# Side-chain replacements in a nanobody designed against a Streptomyces peptidase

Target, a peptidase sequence (possibly a single domain) from an unclassified Streptomyces: MGEMQMSRYPVAPGCELNVRSGPGTGYAVVDVLPQGATVPVNCQTPGTTVSGPYGTSNIWDNIGNGRFVSDAYVKTGSDGYVAARCG

Starting nanobody, numbered sequentially along the chain: QVQLVESGGGSVQAGGSLRLSCAASGSISSISMTGWYRQAPGKQRELVAAIFSNGITKYADFVKGRFTISRDNAKNTVYLQMNSLKPEDTAVYYCKANATLNEGSDFAPIYWGQGTQVTVSS

Backbone model:
């Protein structure tokens, strides 16, 4: 058994992506991911609905302590949750 | 649309100081981040410092307290105060801004300035 508990996923090509302090567009932007970045998805939680290359979604991915990105921009291969709910 | 104009570059001896300015115009209320990047010949462009609309700042490790990023909201201008300059700081310095769209998306559109040359002689 390898360490298969957390995968990294690519961010949509052709854009930079806001990193927010919480799961929504009302939270402060605390970083911006460059084109071609990959992210871990530590947990996922519902928040602001946004539209992106992978669909319209209210799912937000925790990618680090205090760091959230909209799942609409993360190529997980799924429209649903791929990690545990945050909390 | 955002336009960025850099100024303040030039030549200086090692140990000297320069202050770079990045004046923003256009749809400036949409800017969520303004940053300084640099590119030396044959190297990739790298982050130097960034300031977010909420006032949080971020610095590259090589800055080591030598540079300070700041913003004057009345002038829509972001500054990079560069002290204790070293020859390895020689590069073209670019101002970059990211915006936030208000159309149900979270893309961070990118705007760059023209660049300003900083040359530090030993």
């Amino acid at each position: 058994m390898g360490e298969m508990q957390m995968s990294r996923y690519p961010v949509a090509p052709g854009c930079e992506l806001n990193v927010r302090s919480g799961p929504g567009t009302g939270y402060a932007v605390v970083d911006v991911l460059p084109q071609g970045a990959t992210v871990p998805v530590n947990c996922q939680t519902p928040g602001t609905t946004v539209s992106g290359p992978y669909g319209t979604s209210n799912i937000w991915d925790n990618i680090g302590n205090g760091r959230f990105v909209s799942d609409a921009y993360v190529k997980t291969g799924s429209d649903g949750y791929v990690a545990a709910r945050c909390g | 649309q955002v336009q960025l104009v850099e100024s303040g570059g030039g030549s200086v001896q090692a140990g000297g100081s320069l202050r770079l300015s990045c004046a923003a115009s256009g749809s400036i209320s949409s800017i969520s981040m303004t940053g300084w990047y640099r590119q030396a010949p044959g190297k990739q462009r790298e982050l130097v410092a960034a300031i977010f609309s909420n006032g949080i700042t971020k610095y590259a490790d090589f800055v080591k307290g030598r540079f300070t990023i700041s913003r004057d909201n009345a002038k829509n201008t972001v500054y990079l105060q560069m002290n204790s300059l070293k020859p390895e700081d020689t590069a073209v310095y670019y101002c970059k801004a990211n915006a936030t769209l208000n159309e149900g998306s979270d893309f961070a559109p990118i705007y760059w300035g023209q660049g300003t040359q900083v040359t530090v002689s030993s």

All structures and binding changes reported here are computational predictions rather than experimental observations.

## The CDR3 loop and neighbouring contacts

The first mutant, with glutamine in place of Phe107 in the binder's CDR3, behaved as an improved binder in the predictions. Phenylalanine had rested against target Cys15 and Tyr73, whereas glutamine kept only Tyr73. Binder Ala108 lost its packing against target Glu16, but Asp106 gained a backbone hydrogen bond to target Asn18, suggesting that the loop settled more favourably. This mutant became the running best.

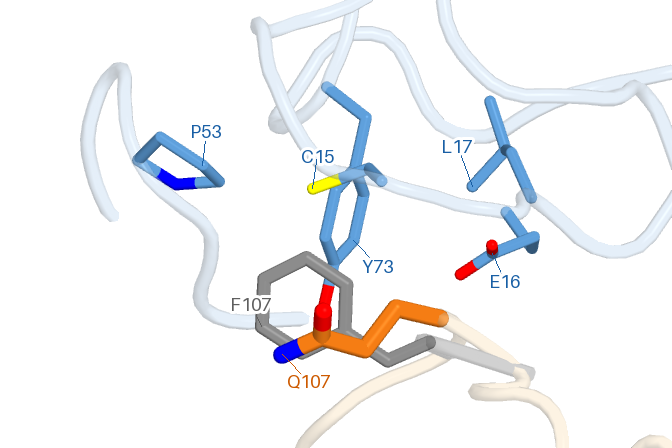
Glutamine (orange) in place of binder Phe107 (gray), with target residues including Cys15 and Tyr73 in blue. In every panel, a dashed line is a polar contact in that particular model; the text follows the consensus of the predictions, so the two can differ.

Predicted affinity fell sharply with histidine in place of Ser32 (CDR1), valine in place of Phe52 (CDR2) and isoleucine in place of Asn98 (CDR3). The original residues had contacted target Asn18 and Val29, Asp31, and Val32, respectively. The mutant could not be placed reliably on the target, and no single replacement could be blamed.

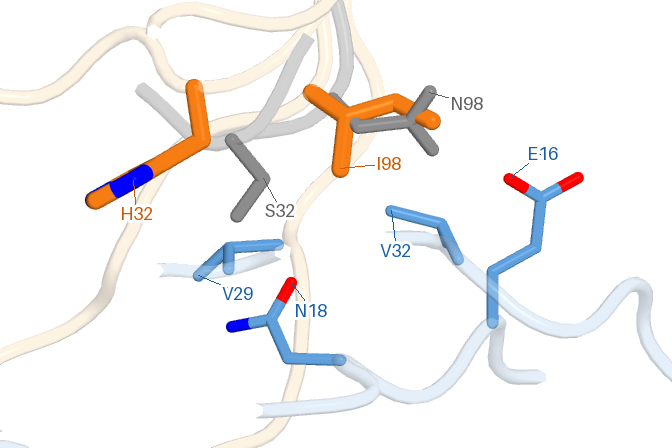
Isoleucine in place of Asn98 and histidine in place of Ser32, with target Glu16, Asn18, Val29 and Val32.

With serine in place of Ala108, the binder was predicted to bind less tightly. Serine kept the backbone hydrogen bond to target Glu16, packed against that residue and added a hydrogen bond to target Asn18, while binder Ser105 gained one to target Tyr73. These gains did not explain the decline.

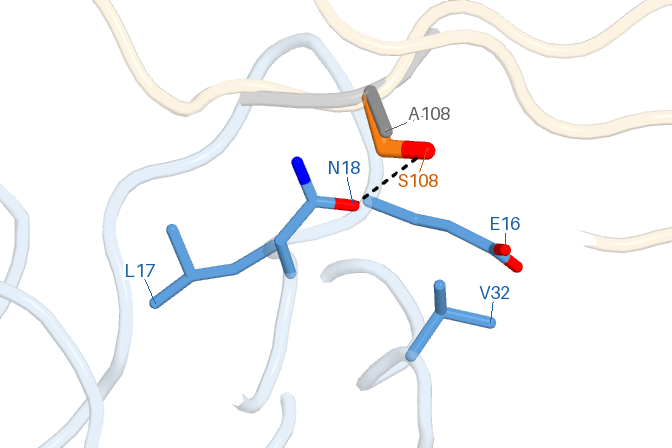
Serine in place of Ala108, with target Glu16, Leu17 and Asn18.

Glutamate in place of Asp106 greatly reduced computed affinity. The longer acid kept the salt bridge to target Arg20 and reached target Trp60 and Tyr73, but gave up aspartate's side-chain hydrogen bond to Asn18. Hydrogen bonds from binder Thr100 to target Asn18 and from binder Gly104 to target Ser51 also disappeared. The extra length may have disturbed the loop in this background.

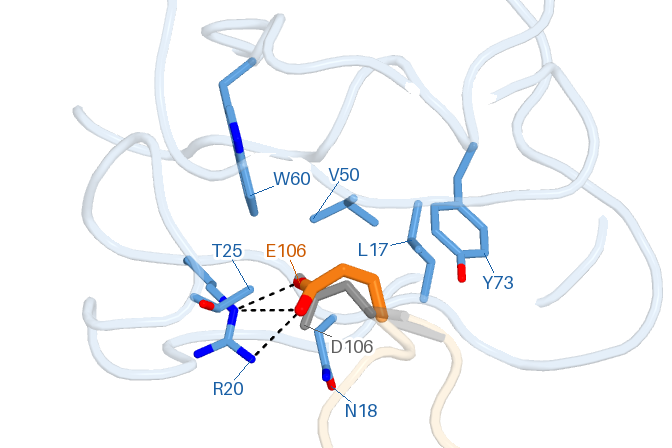
Glutamate in place of Asp106, with target Asn18, Arg20, Trp60 and Tyr73.

## CDR2 and the target surface around Val30

For leucine in place of Ile56 in CDR2, the model indicated essentially unaltered binding. Neither side chain made lasting contact with the target, consistent with a neutral exchange of similar hydrophobic residues. The running best was unchanged.

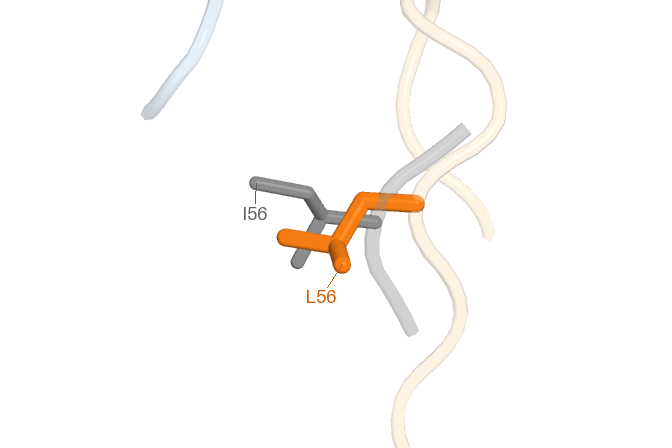
Leucine in place of Ile56, with no target residue near enough to be drawn.

A mutant combining leucine in place of Ile56, glutamate in place of Asp106 and serine in place of Ile110 behaved as an improved binder in the model. Leu56 now met target Val30, and Glu106 lay against target Val50, Trp60 and Tyr73 while pairing with Arg20. Where isoleucine had only pressed against target Glu16, Ser110 formed backbone and side-chain hydrogen bonds, a plausibly better match for a carboxylate. Binder Met33, Asn54 and Ser105 also gained contacts. Serine was never tested alone, so the gain belonged to the combination, which became the running best.

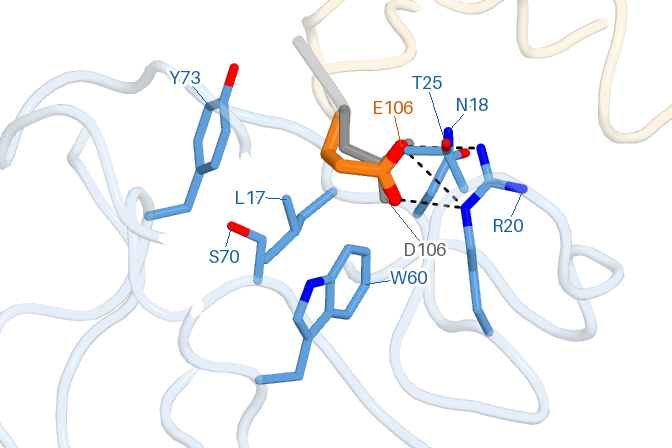
Glutamate in place of Asp106, with target Asn18, Arg20, Trp60 and Tyr73.

Predicted affinity dropped steeply with glutamate in place of Phe52, tyrosine in place of Leu56, glycine in place of Ser105 and asparagine in place of Ser110. Phe52 and Leu56 had covered the target's Val29 to Asp31 stretch, and the serines had hydrogen-bonded to target Tyr73 and Glu16. No dependable binding arrangement emerged, leaving the individual effects unresolved.

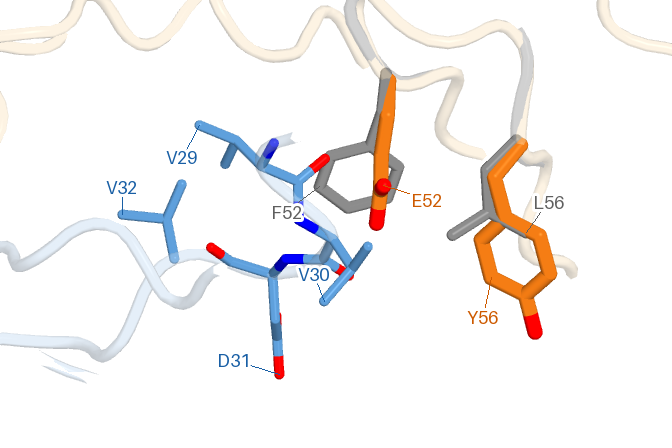
Glutamate in place of Phe52 and tyrosine in place of Leu56, overlaid on the earlier design's pose beside target Val29, Val30 and Asp31.

## The surroundings of target Asn18 and Arg20

With valine in place of Ser32, serine in place of Thr100, alanine in place of Ser105 and serine in place of Ala108, the binder was predicted to bind more tightly. Binder Val32 offered target Val29 a nonpolar partner. Positions 32 and 100 gave up their hydrogen bonds to target Asn18, while Ser108 formed one. Positions 105 and 106 lost theirs to target Tyr73. Ser108, earlier unfavourable alone, may have fitted better with fewer neighbours competing for Asn18. All four replacements were carried into the running best.

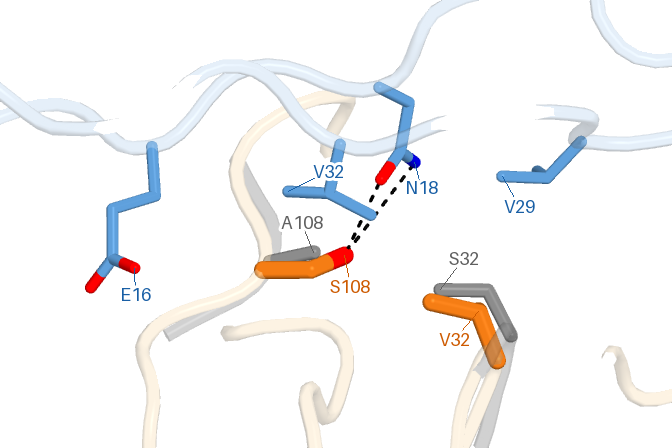
Valine in place of Ser32 and serine in place of Ala108, with target Glu16, Asn18 and Val29.

Glycine in place of Phe52, asparagine in place of Ser100 and histidine in place of Glu106 together strongly reduced modelled affinity. Glycine lost hold of the target, as did binder Asn54, Leu56 and Lys58. Histidine lacked the salt bridge to target Arg20 and the contact with Trp60. New hydrogen bonds, including one from Asn100 to target Asn18, apparently could not compensate.

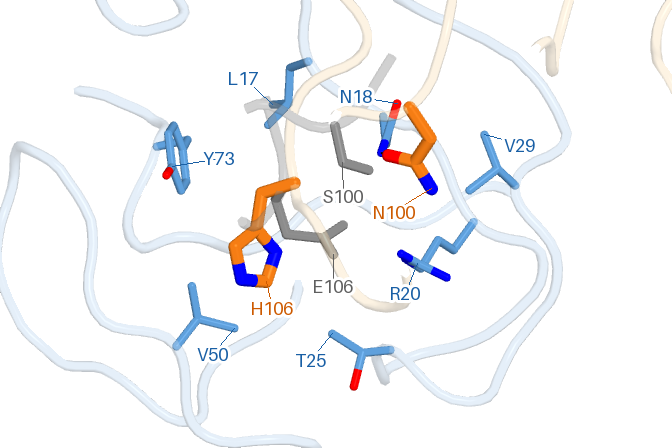
Histidine in place of Glu106 and asparagine in place of Ser100, with target Asn18, Arg20, Val50 and Tyr73.

For lysine in place of Thr57, proline in place of Glu106 and arginine in place of Pro109, the model indicated severely impaired binding. Position 57 stayed clear of the target, and position 109 only grazed target Glu16, before and after. Proline retained target Val50 and Tyr73 but lost Arg20 and Trp60, the likeliest cause, even though binder Lys96 gained a salt bridge to Glu16.

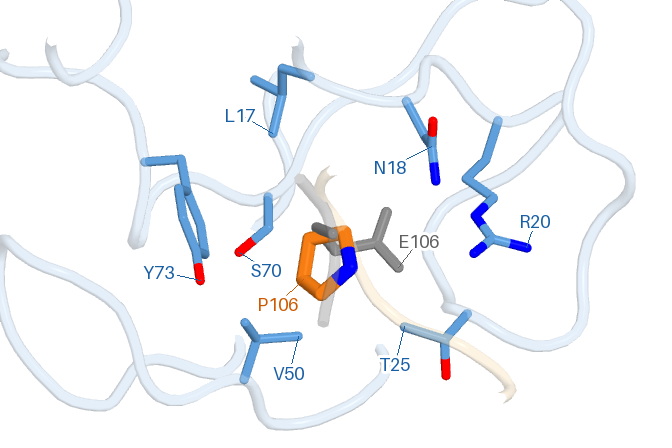
Proline in place of Glu106, with target Asn18, Arg20, Val50 and Tyr73.

The mutant with proline in place of Phe52, arginine in place of Lys58, glycine in place of Asn98 and leucine in place of Glu106 behaved as a badly compromised binder in the model. Lys58 had hydrogen-bonded to the backbone of target Val30, and Asn98 to target Glu16. These side chains changed along with the aromatic ring and the acid facing target Arg20, and no credible complex was obtained.

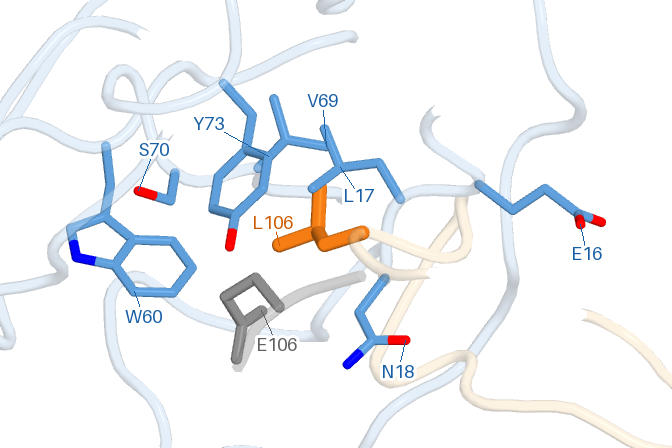
Leucine in place of Glu106, overlaid on the earlier design's pose beside target Asn18, Trp60 and Tyr73.

## Target Glu16 and the adjoining strand

Predicted affinity fell markedly with histidine in place of Asn98, histidine in place of Ala105, arginine in place of Pro109 and methionine in place of Ser110. His98 preserved the contacts with target Glu16 and Val32, His105 only skimmed the surface, and Arg109 found no stable partner. Methionine traded serine's hydrogen bonds to Glu16 for simple packing, a possible contributor because a nonpolar chain poorly satisfies an acid.

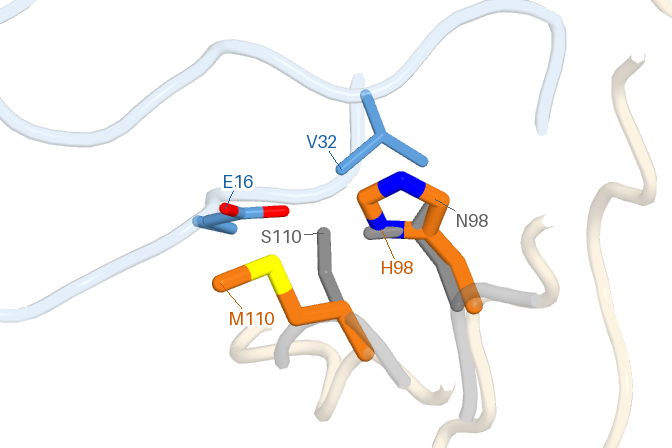
Histidine in place of Asn98 and methionine in place of Ser110, with target Glu16 and Val32.

With lysine in place of Leu56, asparagine in place of Ser100 and leucine in place of Gln107, the binder was expected to bind less tightly. Leu107 added target Leu17 to glutamine's contacts with Cys15 and Tyr73, and position 100 remained marginal. Lys56 lost target Val30, however, and binder Asn54, Lys58 and Asn98 also shed contacts. Loosening of CDR2 may have outweighed the added packing.

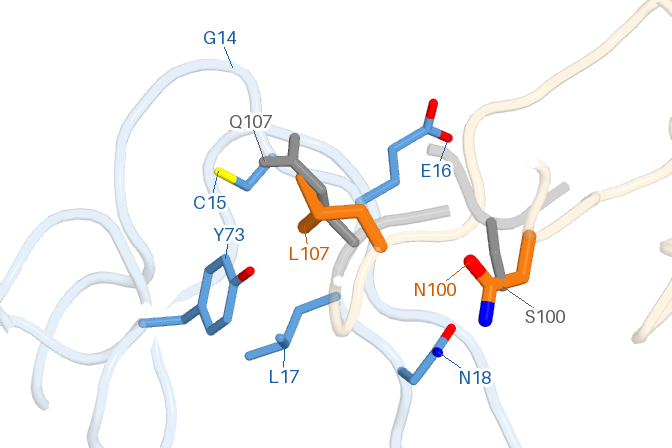
Leucine in place of Gln107 and asparagine in place of Ser100, with target Cys15, Leu17, Asn18 and Tyr73.

Glutamine in place of Asn98, proline in place of Glu106 and valine in place of Gln107 greatly reduced computed affinity. Gln98 still touched target Val32 but lost the hydrogen bond to Glu16, and Val107 shifted from target Cys15 towards Glu16 and Leu17. Proline again forfeited the salt bridge to target Arg20. New backbone hydrogen bonds from binder Ala105 apparently did not offset these losses.

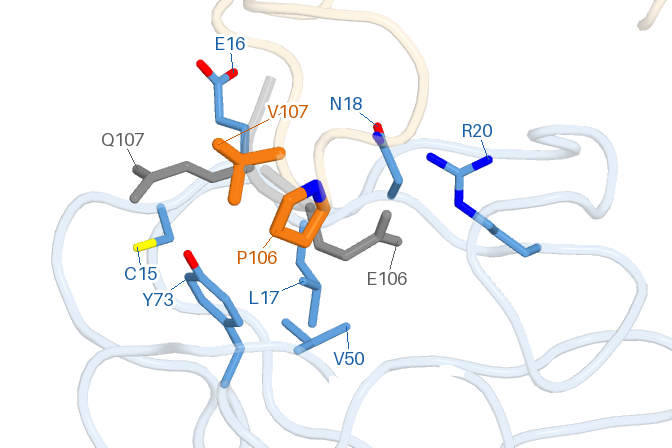
Proline in place of Glu106 and valine in place of Gln107, with target Glu16, Leu17, Arg20 and Tyr73.

## The target's Val29 to Asp31 stretch and CDR3 contacts

For phenylalanine in place of Val32, isoleucine in place of Phe52 and threonine in place of Glu106, the model indicated heavily impaired binding. Phe32 still met target Val29, but Ile52 reached only Val30, and the other CDR2 contacts vanished. Threonine hydrogen-bonded to target Tyr73 while losing Arg20 and Trp60. Weakening in both loops probably contributed.

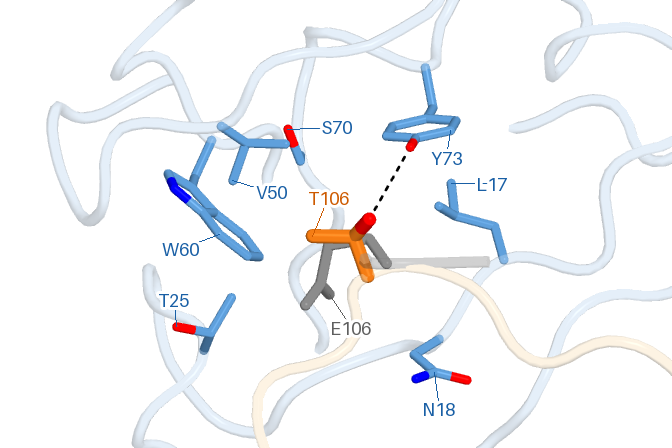
Threonine in place of Glu106, with target Asn18, Val50, Trp60 and Tyr73.

The mutant with glutamine in place of Phe52, valine in place of Leu56, asparagine in place of Lys58 and arginine in place of Ser108 was predicted to be a much poorer binder. Three CDR2 residues contacting target Val30 shrank, while the small serine beside target Glu16 and Asn18 became bulky. Its position on the target was too uncertain to interpret.

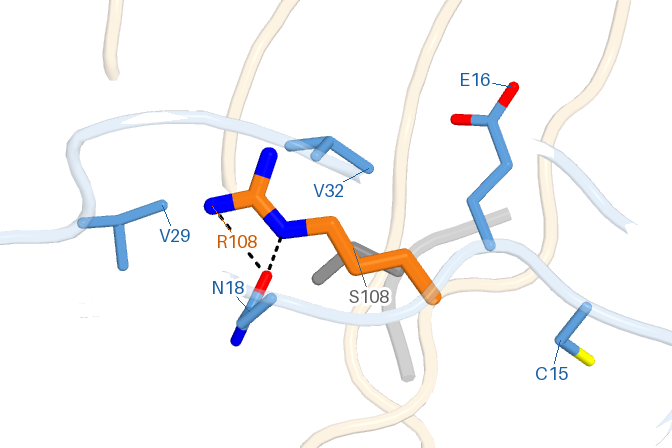
Arginine in place of Ser108, with target Glu16, Asn18 and Val32.

Predicted affinity went far down with tyrosine in place of Phe52, aspartate in place of Glu106, alanine in place of Pro109 and tyrosine in place of Ser110. Tyr52 lost target Val29, and Ala109 made no steady contact. Aspartate kept the salt bridge to target Arg20 but lost the packing against Val50, Trp60 and Tyr73. Tyr110 hydrogen-bonded to target Gln35 instead of Glu16, and binder Ser108 released target Asn18. Keeping an acid at position 106 was evidently insufficient.

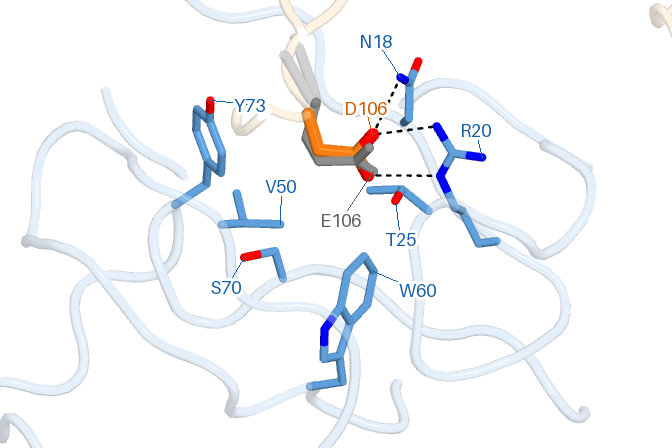
Aspartate in place of Glu106, with target Asn18, Arg20, Trp60 and Tyr73.

With glutamate in place of Phe52 alone, the binder was predicted to bind less tightly. The ring had spanned target Val29, Val30 and Asp31, whereas glutamate touched only Val30, and binder Asn54 and Leu56 lost their contacts. The acid probably covered the valines poorly and may have been repelled by Asp31.

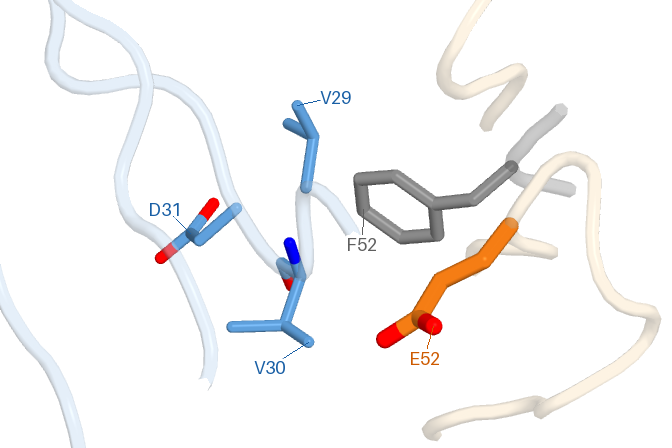
Glutamate in place of Phe52, with target Val29, Val30 and Asp31.

## What the predictions favour at this interface

The best design overall carried Val32, Leu56, Ser100, Ala105, Glu106, Gln107, Ser108 and Ser110. It was predicted to bind far better than the starting nanobody, with a confidently modelled interface.

Final sequence: QVQLVESGGGSVQAGGSLRLSCAASGSISSIVMTGWYRQAPGKQRELVAAIFSNGLTKYADFVKGRFTISRDNAKNTVYLQMNSLKPEDTAVYYCKANASLNEGAEQSPSYWGQGTQVTVSS

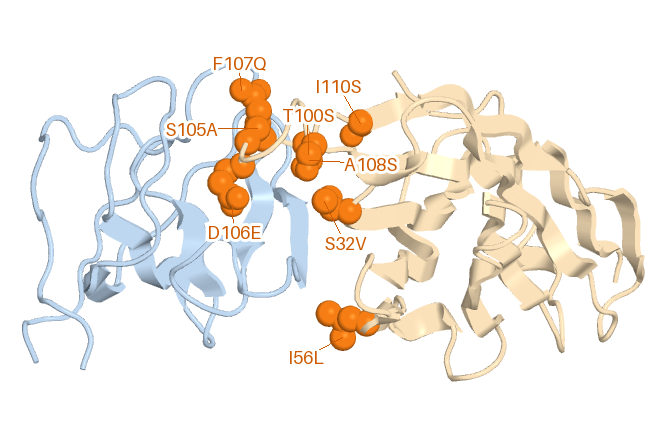
The final complex, with the target in pale blue, the binder in pale orange and side chains differing from the start as orange spheres.

The predictions favoured a binder whose CDR3 backbone paired with target Glu16 and Asn18, with an acid at position 106 facing target Arg20. Glutamate there also reached target Val50, Trp60 and Tyr73, but was favoured only alongside other changes. Glutamine was preferred to phenylalanine at 107, beside target Tyr73. Small polar residues at 98, 108 and 110 supplied hydrogen bonds to target Glu16 and Asn18, although Ser108 depended on its background.

On the target's Ala28 to Asp31 stretch, the predictions favoured mostly nonpolar cover from binder Phe52, Val32 and Leu56, supported by Asn54 and a hydrogen bond from Lys58 to the Val30 backbone.

Every mutant that replaced Phe52, removed the acid at 106 or enlarged Ser110 fared worse, so these changes appeared best avoided, although most were tested only in combination. Extra contacts alone did not reliably improve predicted binding.